The target is Exosporium protein C, from Bacillales: MPEIILDYKASEPSNQTGGVPAFPLPVGGIQLADLGIFIVPPVPATNRIELKGTIGIQALTGTPVVIFRIFRQADGVGPEVEIFNKRVTPEPAPAEAFYTVSFSTIDFNVAASSGFIVYRLRGEVLSVPAGTVNVVGPVTFTGLAVGNID

The starting design is a 93-residue minibinder: SAREELERIAEAVYRPLKAYLEGHPDLDVDSVEAFQALSGELAVFIRFHDKSKGDYPPASAKFLRVYLKDLDADNLGSLSNLRLIVSRMKELQ

A model of the two together, with the target as the first chain:
Amino acid sequence: MPEIILDYKASEPSNQTGGVPAFPLPVGGIQLADLGIFIVPPVPATNRIELKGTIGIQALTGTPVVIFRIFRQADGVGPEVEIFNKRVTPEPAPAEAFYTVSFSTIDFNVAASSGFIVYRLRGEVLSVPAGTVNVVGPVTFTGLAVGNID
Amino acid sequence: SAREELERIAEAVYRPLKAYLEGHPDLDVDSVEAFQALSGELAVFIRFHDKSKGDYPPASAKFLRVYLKDLDADNLGSLSNLRLIVSRMKELQ
Repeated sequence: MPEIILDYKASEPSNQTGGVPAFPLPVGGIQLADLGIFIVPPVPATNRIELKGTIGIQALTGTPVVIFRIFRQADGVGPEVEIFNKRVTPEPAPAEAFYTVSFSTIDFNVAASSGFIVYRLRGEVLSVPAGTVNVVGPVTFTGLAVGNID
Repeated sequence: SAREELERIAEAVYRPLKAYLEGHPDLDVDSVEAFQALSGELAVFIRFHDKSKGDYPPASAKFLRVYLKDLDADNLGSLSNLRLIVSRMKELQ
């Protein structure tokens, strides 16, 4: 039984380092990207949403610890549920401390009564140990929803 | 086709809403997508943000779902529909 594509969504604020005005990752986090993706064609028996992202950062001071998180919000309302996180510890350097962090993950058998799901990508820096990081680009975030009609 | 009808509905909301918000100090609509739930109910999903906070990062981005049954479906761009949608956007800010 073949899989079918339910929806594909992409966000690309920047395809290159320096492609967005630099801004610091805050303690407590900031939203970096979002997607609204549909999972309701002819009702699939199962689904999965493949999520991919790329965030370019520059490590500036200290010993920064960065966490990227993806949240799912069924129907675009109600509680945001963390479905993925990734921790990185980019070492600052005087001239060239650019890091491009990429990830790929899968959210399985997601239910949304409206058939619409919001995914939110957030980035944060921890307050301890002390350290600072800017987002500088690239920034991409994609979602591919696939279903199996049984 | 059903896809073409959903695209028509989305555009019929998006263009008047975008125009209505041109003068608004805080709100801007980014996209509208129309959708039919399993119940058969039609709805629009609206991505919007606080334009006073810039376009990126999208820290102020919100999503609003509005069912067409709550609107005048025969005149999607009507002032009464736009006021209802904007009122719900403000509740989310």

The site spans several target strands and their flanking loops. At one end, binder strand residues Phe35, Phe45 and Phe63 cover a hydrophobic surface that includes target Phe38, Val40, Phe116 and Val118. At the other, a binder loop carrying Tyr56 lies against target Phe23 and the stretch from Ile30 to Leu32. Salt bridges join binder Glu33 to target Lys9 and binder Arg47 to target Asp34.

All structures and outcomes here are computed, not measured. Each variant is made from the best design so far, called the template, and compared with it. Swaps are always in the binder.

## Variant 1: P58A

With P58A, predicted affinity increases greatly. The loop proline rests against target Gln31 and Leu32, whereas alanine makes a backbone hydrogen bond to Gln31, and binder Ala61 gains one too. Proline lacks an amide hydrogen and restricts the backbone, so removing it probably lets the loop pair with the target strand, even as binder Pro57 loses its packing. This becomes the template.

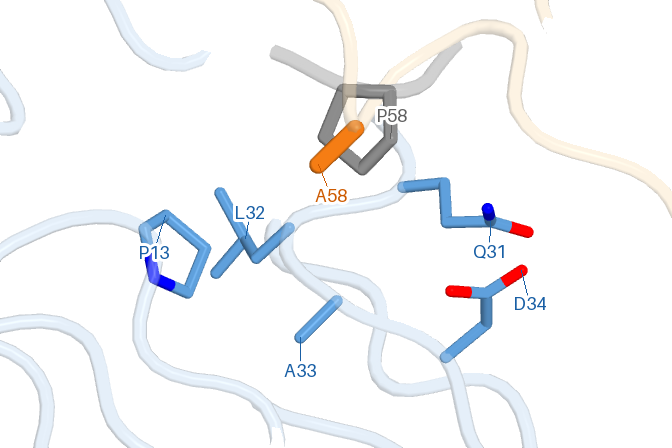
P58A near target Gln31 and Leu32, with the old side chain gray, the new one orange and target residues blue. Each close-up shows one of several predicted models, with close polar atoms joined by dashes; only those that persist from model to model count as bonds in the text.

## Variant 2: F35L+A61Y

F35L+A61Y is predicted to weaken binding severely, and no reliable bound structure emerges. In the template, Phe35 leans on target Phe38, while the Ala61 backbone bonds to target Gln31 and Arg120. Leucine may cover the aromatic surface less well, or tyrosine may crowd the loop.

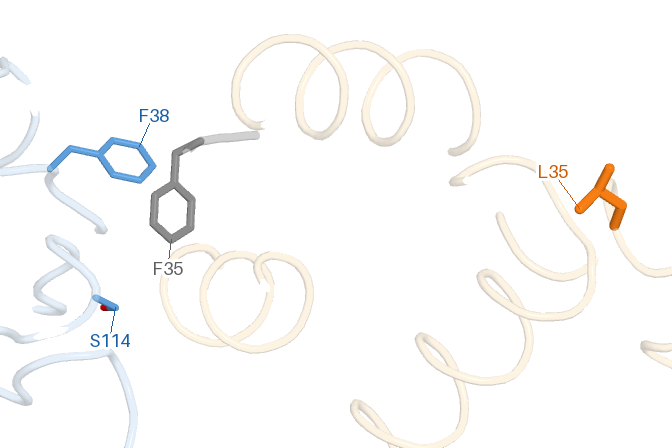
F35L overlaid on the template's pose, beside target Phe38 and Ser114.

## Variant 3: R47N+F63H

R47N+F63H is expected to be a much weaker binder, and its placement is uncertain. Asparagine cannot keep Arg47's salt bridge to target Asp34. Histidine puts a more polar ring where Phe63, on the binder's third strand, covers target Leu35, Gly36, Phe116 and Val118. Either change could be costly.

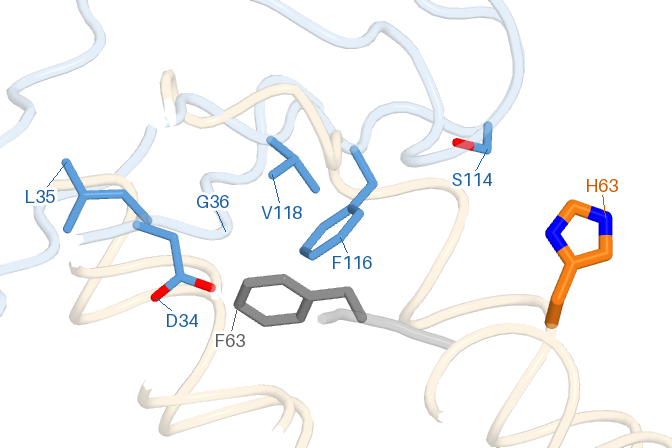
F63H overlaid on the template's pose, with target Gly36, Phe116 and Val118.

## Variant 4: F45A+D50L

For F45A+D50L, predicted affinity decreases sharply, leaving no dependable model of the complex. Both positions lie on the binder's second strand, but only Phe45 consistently meets the target, at Phe38 and Phe116. Losing that hydrophobic bulk is the likelier cause, though replacing Asp50 could affect the binder's own fold.

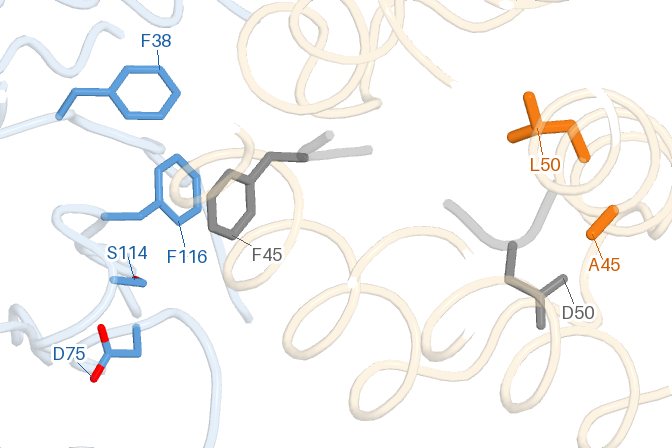
F45A+D50L superimposed on the template's pose, with target Phe38 and Phe116.

## Variant 5: R47E

R47E alone is predicted to be strongly deleterious. The binder cannot be placed with confidence, but the template suggests a reason: positive Arg47 pairs with negative Asp34 on the target. Glutamate would replace that attraction with repulsion between two carboxylates.

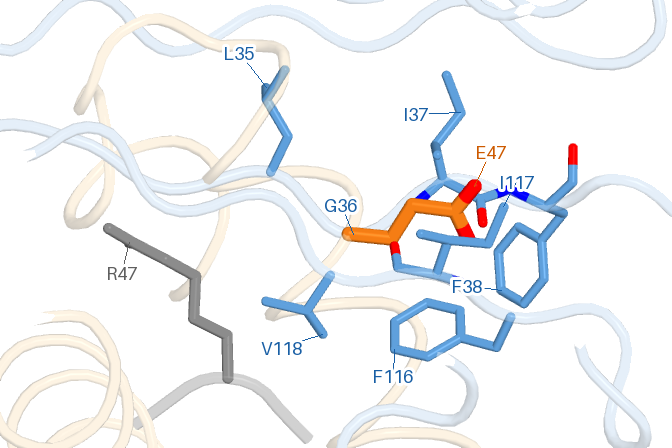
R47E superimposed on the template's pose, near target Gly36, Phe38 and Phe116.

## Variant 6: Y56V+R65Y

Y56V+R65Y brings a large decrease in predicted affinity, with no convincing bound arrangement. Binder Tyr56 normally nestles against target Pro13, Phe23 and Leu32 and hydrogen-bonds to the Leu32 backbone. Valine has neither its reach nor its hydroxyl. Binder Arg65 only grazes target Asp75 and Ser114 here, but its replacement may also contribute.

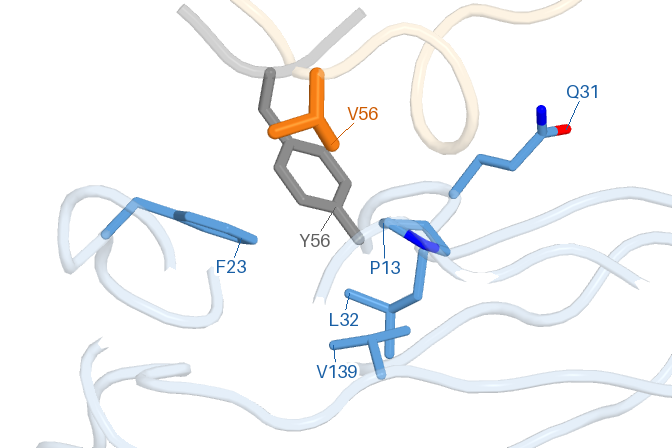
Y56V laid over the template's pose, among target Pro13, Phe23 and Leu32.

## Variant 7: L79R+R83E

L79R+R83E is predicted to be neutral. Both positions are on the binder's second helix and make no lasting contact with the target before or after, which probably explains why the charge changes are tolerated. Binder Arg65 picks up a hydrogen bond to the backbone of target Asp75, without evident benefit. The template still carries only P58A.

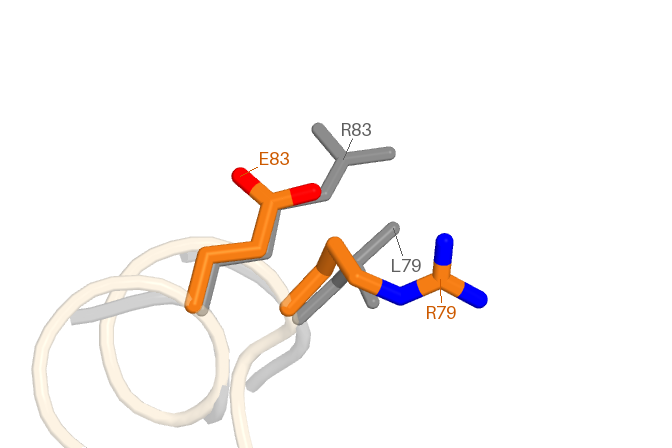
L79R+R83E, with no target residue close enough to draw.

## Variant 8: E33L+F45I

E33L+F45I is predicted to strengthen binding. On the binder's first strand, Leu33 gives up the salt bridge to target Lys9 but stays against target Phe38. Ile45 keeps the old ring's partners, target Phe38 and Phe116.

Nearby, binder Phe35 reaches target Phe116, and binder Leu38 settles against target Ser114 with a hydrogen bond between their backbones. The swaps may let this end sit more snugly, though neither can be credited alone. Both join the template.

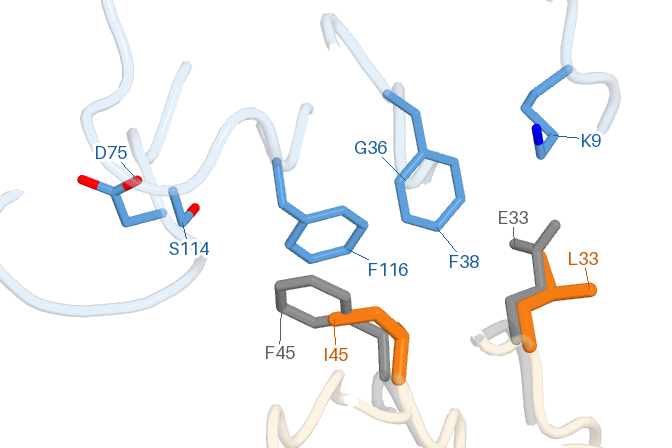
E33L+F45I with target Lys9, Phe38, Ser114 and Phe116.

## Variant 9: F35W+A58H

F35W+A58H is expected to be a far weaker binder. Trp35 keeps target Phe38 but trades Val40 and Phe116 for Ser114 and Gly115, and binder Leu38 loses its backbone bond to Ser114. His58 retains the bond to target Gln31 and adds contact with target Pro13. Extra bulk at either position may disturb the fit.

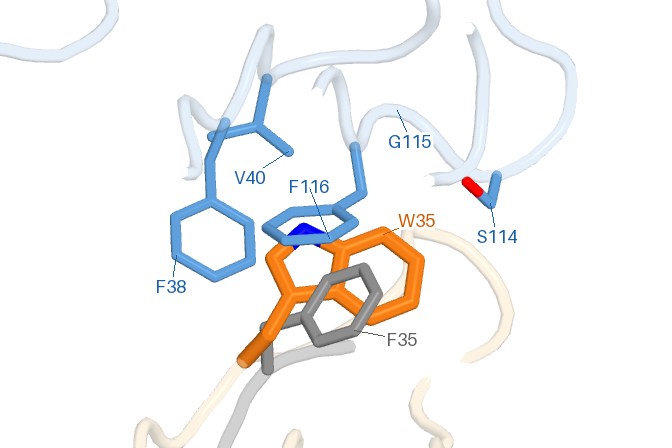
F35W among target Phe38, Val40, Ser114 and Phe116.

## Variant 10: F63Y

Predicted affinity decreases with F63Y. The added hydroxyl hydrogen-bonds to target Asp34, but the ring leaves target Leu35 and Gly36. Binder Ile45 also loses target Phe38, and binder Leu38 separates from target Ser114. The new polar contact apparently does not repay the lost packing.

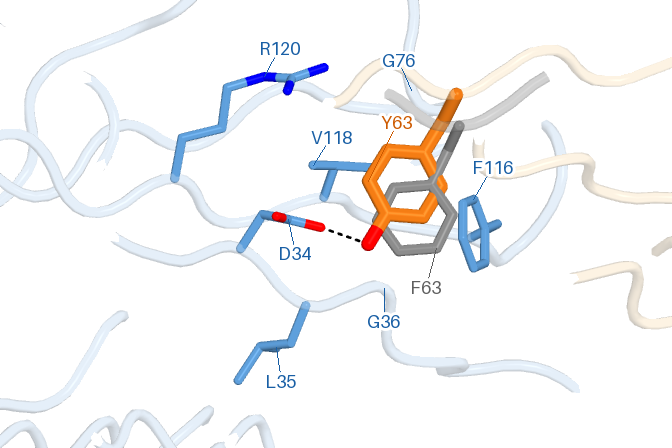
F63Y beside target Asp34, Leu35, Gly36 and Val118.

## Variant 11: F35D+Y67A

F35D+Y67A is predicted to be deleterious. Asp35 still touches target Phe38 but no longer Val40 or Phe116, and binder Leu38 loses target Ser114 and Gly115. A carboxylate probably suits this greasy patch poorly. Trimming binder Tyr67 removes only a glancing contact with Ser114, though its share is not isolated.

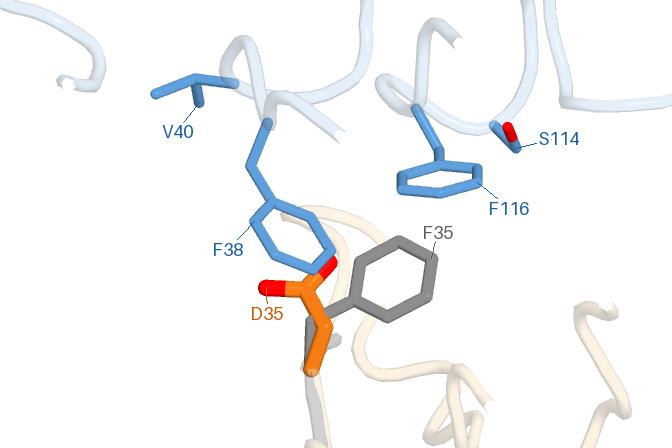
F35D facing target Phe38, Val40 and Phe116.

## Variant 12: R65Y

On its own, R65Y is predicted to weaken binding greatly. In this template, Arg65 on the third strand lies against target Asp75 and Ser114 and hydrogen-bonds to the Asp75 backbone. Tyrosine keeps only Ser114. Binder Leu33 and Phe35 also lose packing, and the backbone bond from binder Leu38 disappears, suggesting that the rigid ring unsettles this whole end.

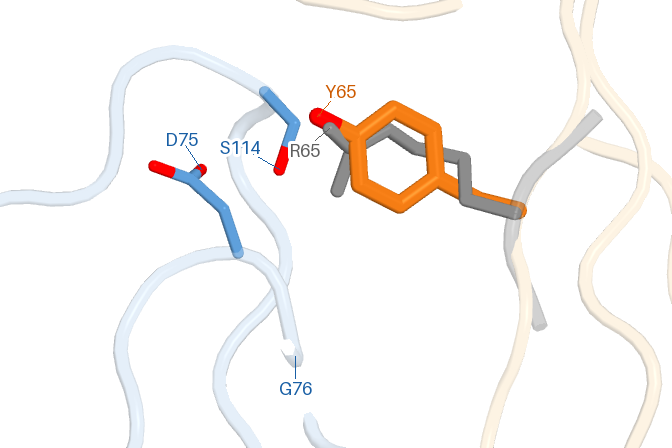
R65Y near target Asp75, Gly76 and Ser114.

## Variant 13: A58T+R65H

With A58T+R65H, predicted affinity decreases steeply. Thr58 preserves the backbone bond to target Gln31 and touches target Ala33, while His65 only brushes target Asp75 and Ser114. Contacts fray at both ends, with binder Tyr56 losing target Pro13 and binder Phe35 losing target Phe116. Histidine may be too short, or branched threonine may shift the loop.

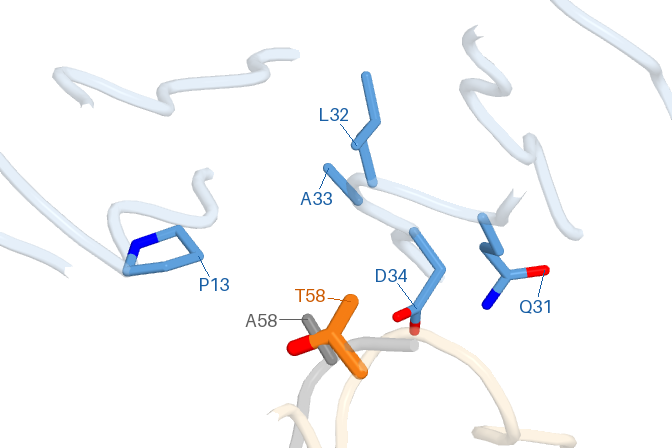
A58T alongside target Gln31, Leu32 and Ala33.

## Variant 14: A37E+A58G

A37E+A58G is predicted to be highly deleterious and yields no trustworthy complex. Glycine could still make Ala58's backbone bond to target Gln31, but may leave the loop too flexible. Glutamate adds size and charge where binder Ala37 just skims target Ser114. The contacts cannot distinguish these explanations.

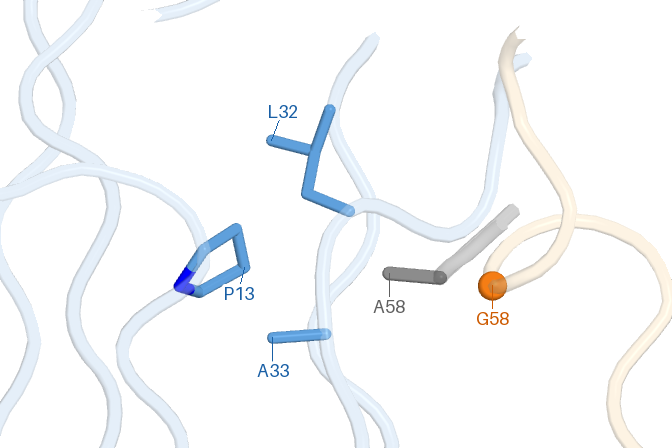
A58G near target Pro13, Leu32 and Ala33.

## Variant 15: Y56I+F63M

Y56I+F63M is expected to be a much weaker binder. Ile56 holds on to target Phe23 alone, giving up Pro13, Val20 and Leu32, including the hydrogen bond. Met63 keeps most of the phenylalanine's neighbours but misses target Phe116. The broader loss points toward position 56, although both swaps may matter.

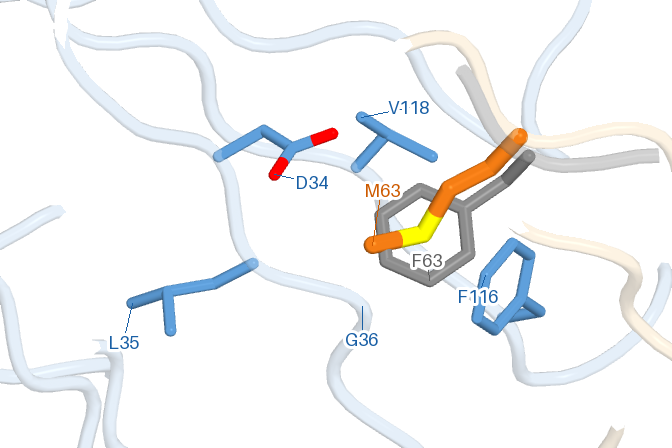
F63M with target Asp34, Gly36, Phe116 and Val118.

## Variant 16: Y56I+R65S

Y56I+R65S is predicted to weaken binding drastically, and its bound position is unresolved. Isoleucine again removes the ring and hydroxyl that engage target Leu32, while serine is probably too short to span target Asp75 and Ser114. Variant 8 remains the template.

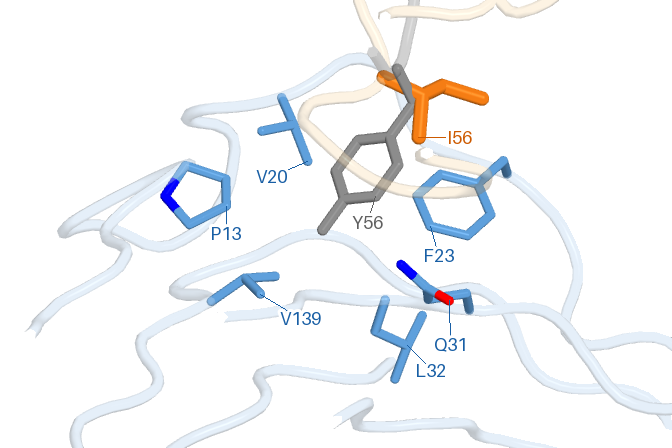
Y56I among target Pro13, Val20, Phe23 and Leu32.

## Variant 17: L33Q+R65M

L33Q+R65M is predicted to be beneficial. Gln33 rests on target Phe38 as leucine does. Met65 forfeits the hydrogen bond to target Asp75, but still lies against Asp75 and Ser114 and now reaches target Phe116. Binder Phe35 and Ala37 also gain packing against Ser114. A flexible, nonpolar chain plausibly suits the edge of the hydrophobic patch, though glutamine may share the credit. Both swaps enter the template.

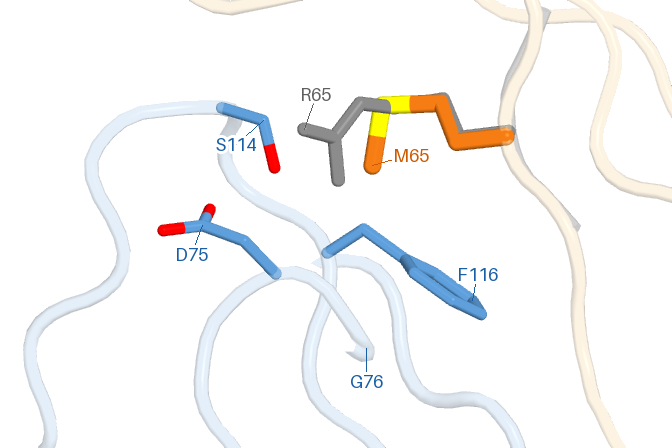
R65M with target Asp75, Ser114 and Phe116.

## Variant 18: F35Q+M65R

F35Q+M65R decreases predicted affinity. Gln35 keeps target Phe38 and hydrogen-bonds to the backbone of target Ser114, but loses Val40 and Phe116. Arg65 bonds to target Asp75 and Ser114 while also giving up Phe116, and binder Leu38 loses its backbone bond. As with F63Y, new hydrogen bonds seem a poor exchange for hydrophobic cover, and the template stands.

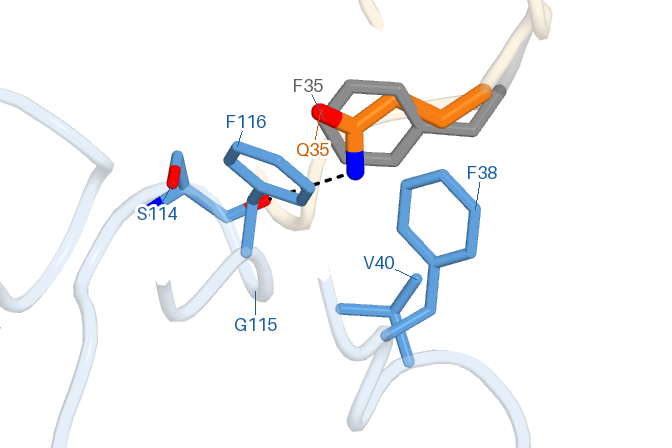
F35Q beside target Phe38, Val40, Ser114 and Phe116.

## The overall best

Variant 17 carries E33Q+F45I+P58A+R65M relative to the start. It is expected to be a much stronger binder than the starting design, and its interface is modelled with confidence.

Its sequence is: SAREELERIAEAVYRPLKAYLEGHPDLDVDSVQAFQALSGELAVIIRFHDKSKGDYPAASAKFLMVYLKDLDADNLGSLSNLRLIVSRMKELQ

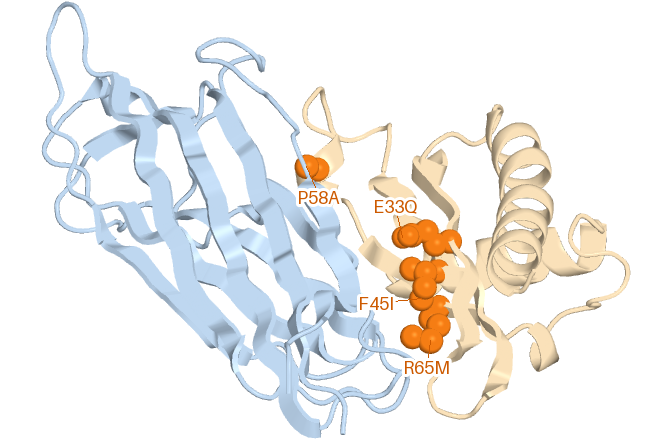
The final complex, with the target pale blue, the binder pale orange and side chains that differ from the start as orange spheres.

## What this target wants

The predictions favor hydrophobic packing flanked by backbone hydrogen bonds, from binder Ala58 and Ala61 to target Gln31 at one end and from binder Leu38 to target Ser114 at the other. Alanine in place of proline at 58 is the one gain traced to a single swap. Tyrosine at binder position 56 supplies both a ring for the patch around target Phe23 and a hydrogen bond to target Leu32.

Across target Phe38, Phe116 and their neighbours, the favored binder has phenylalanines at 35 and 63, isoleucine at 45 and flexible methionine at 65. A positive charge at 47, opposite target Asp34, appears important, whereas position 33 can do without its salt bridge.

Single swaps argue against an acid at 47 and tyrosine at 63 or 65. Paired swaps suggest, less firmly, avoiding smaller aliphatic residues at 56, polar or oversized ones at 35, alanine at 45, and added bulk at 58 or 61. Overall, the predictions favor keeping close packing and backbone pairing over adding side-chain hydrogen bonds at their expense.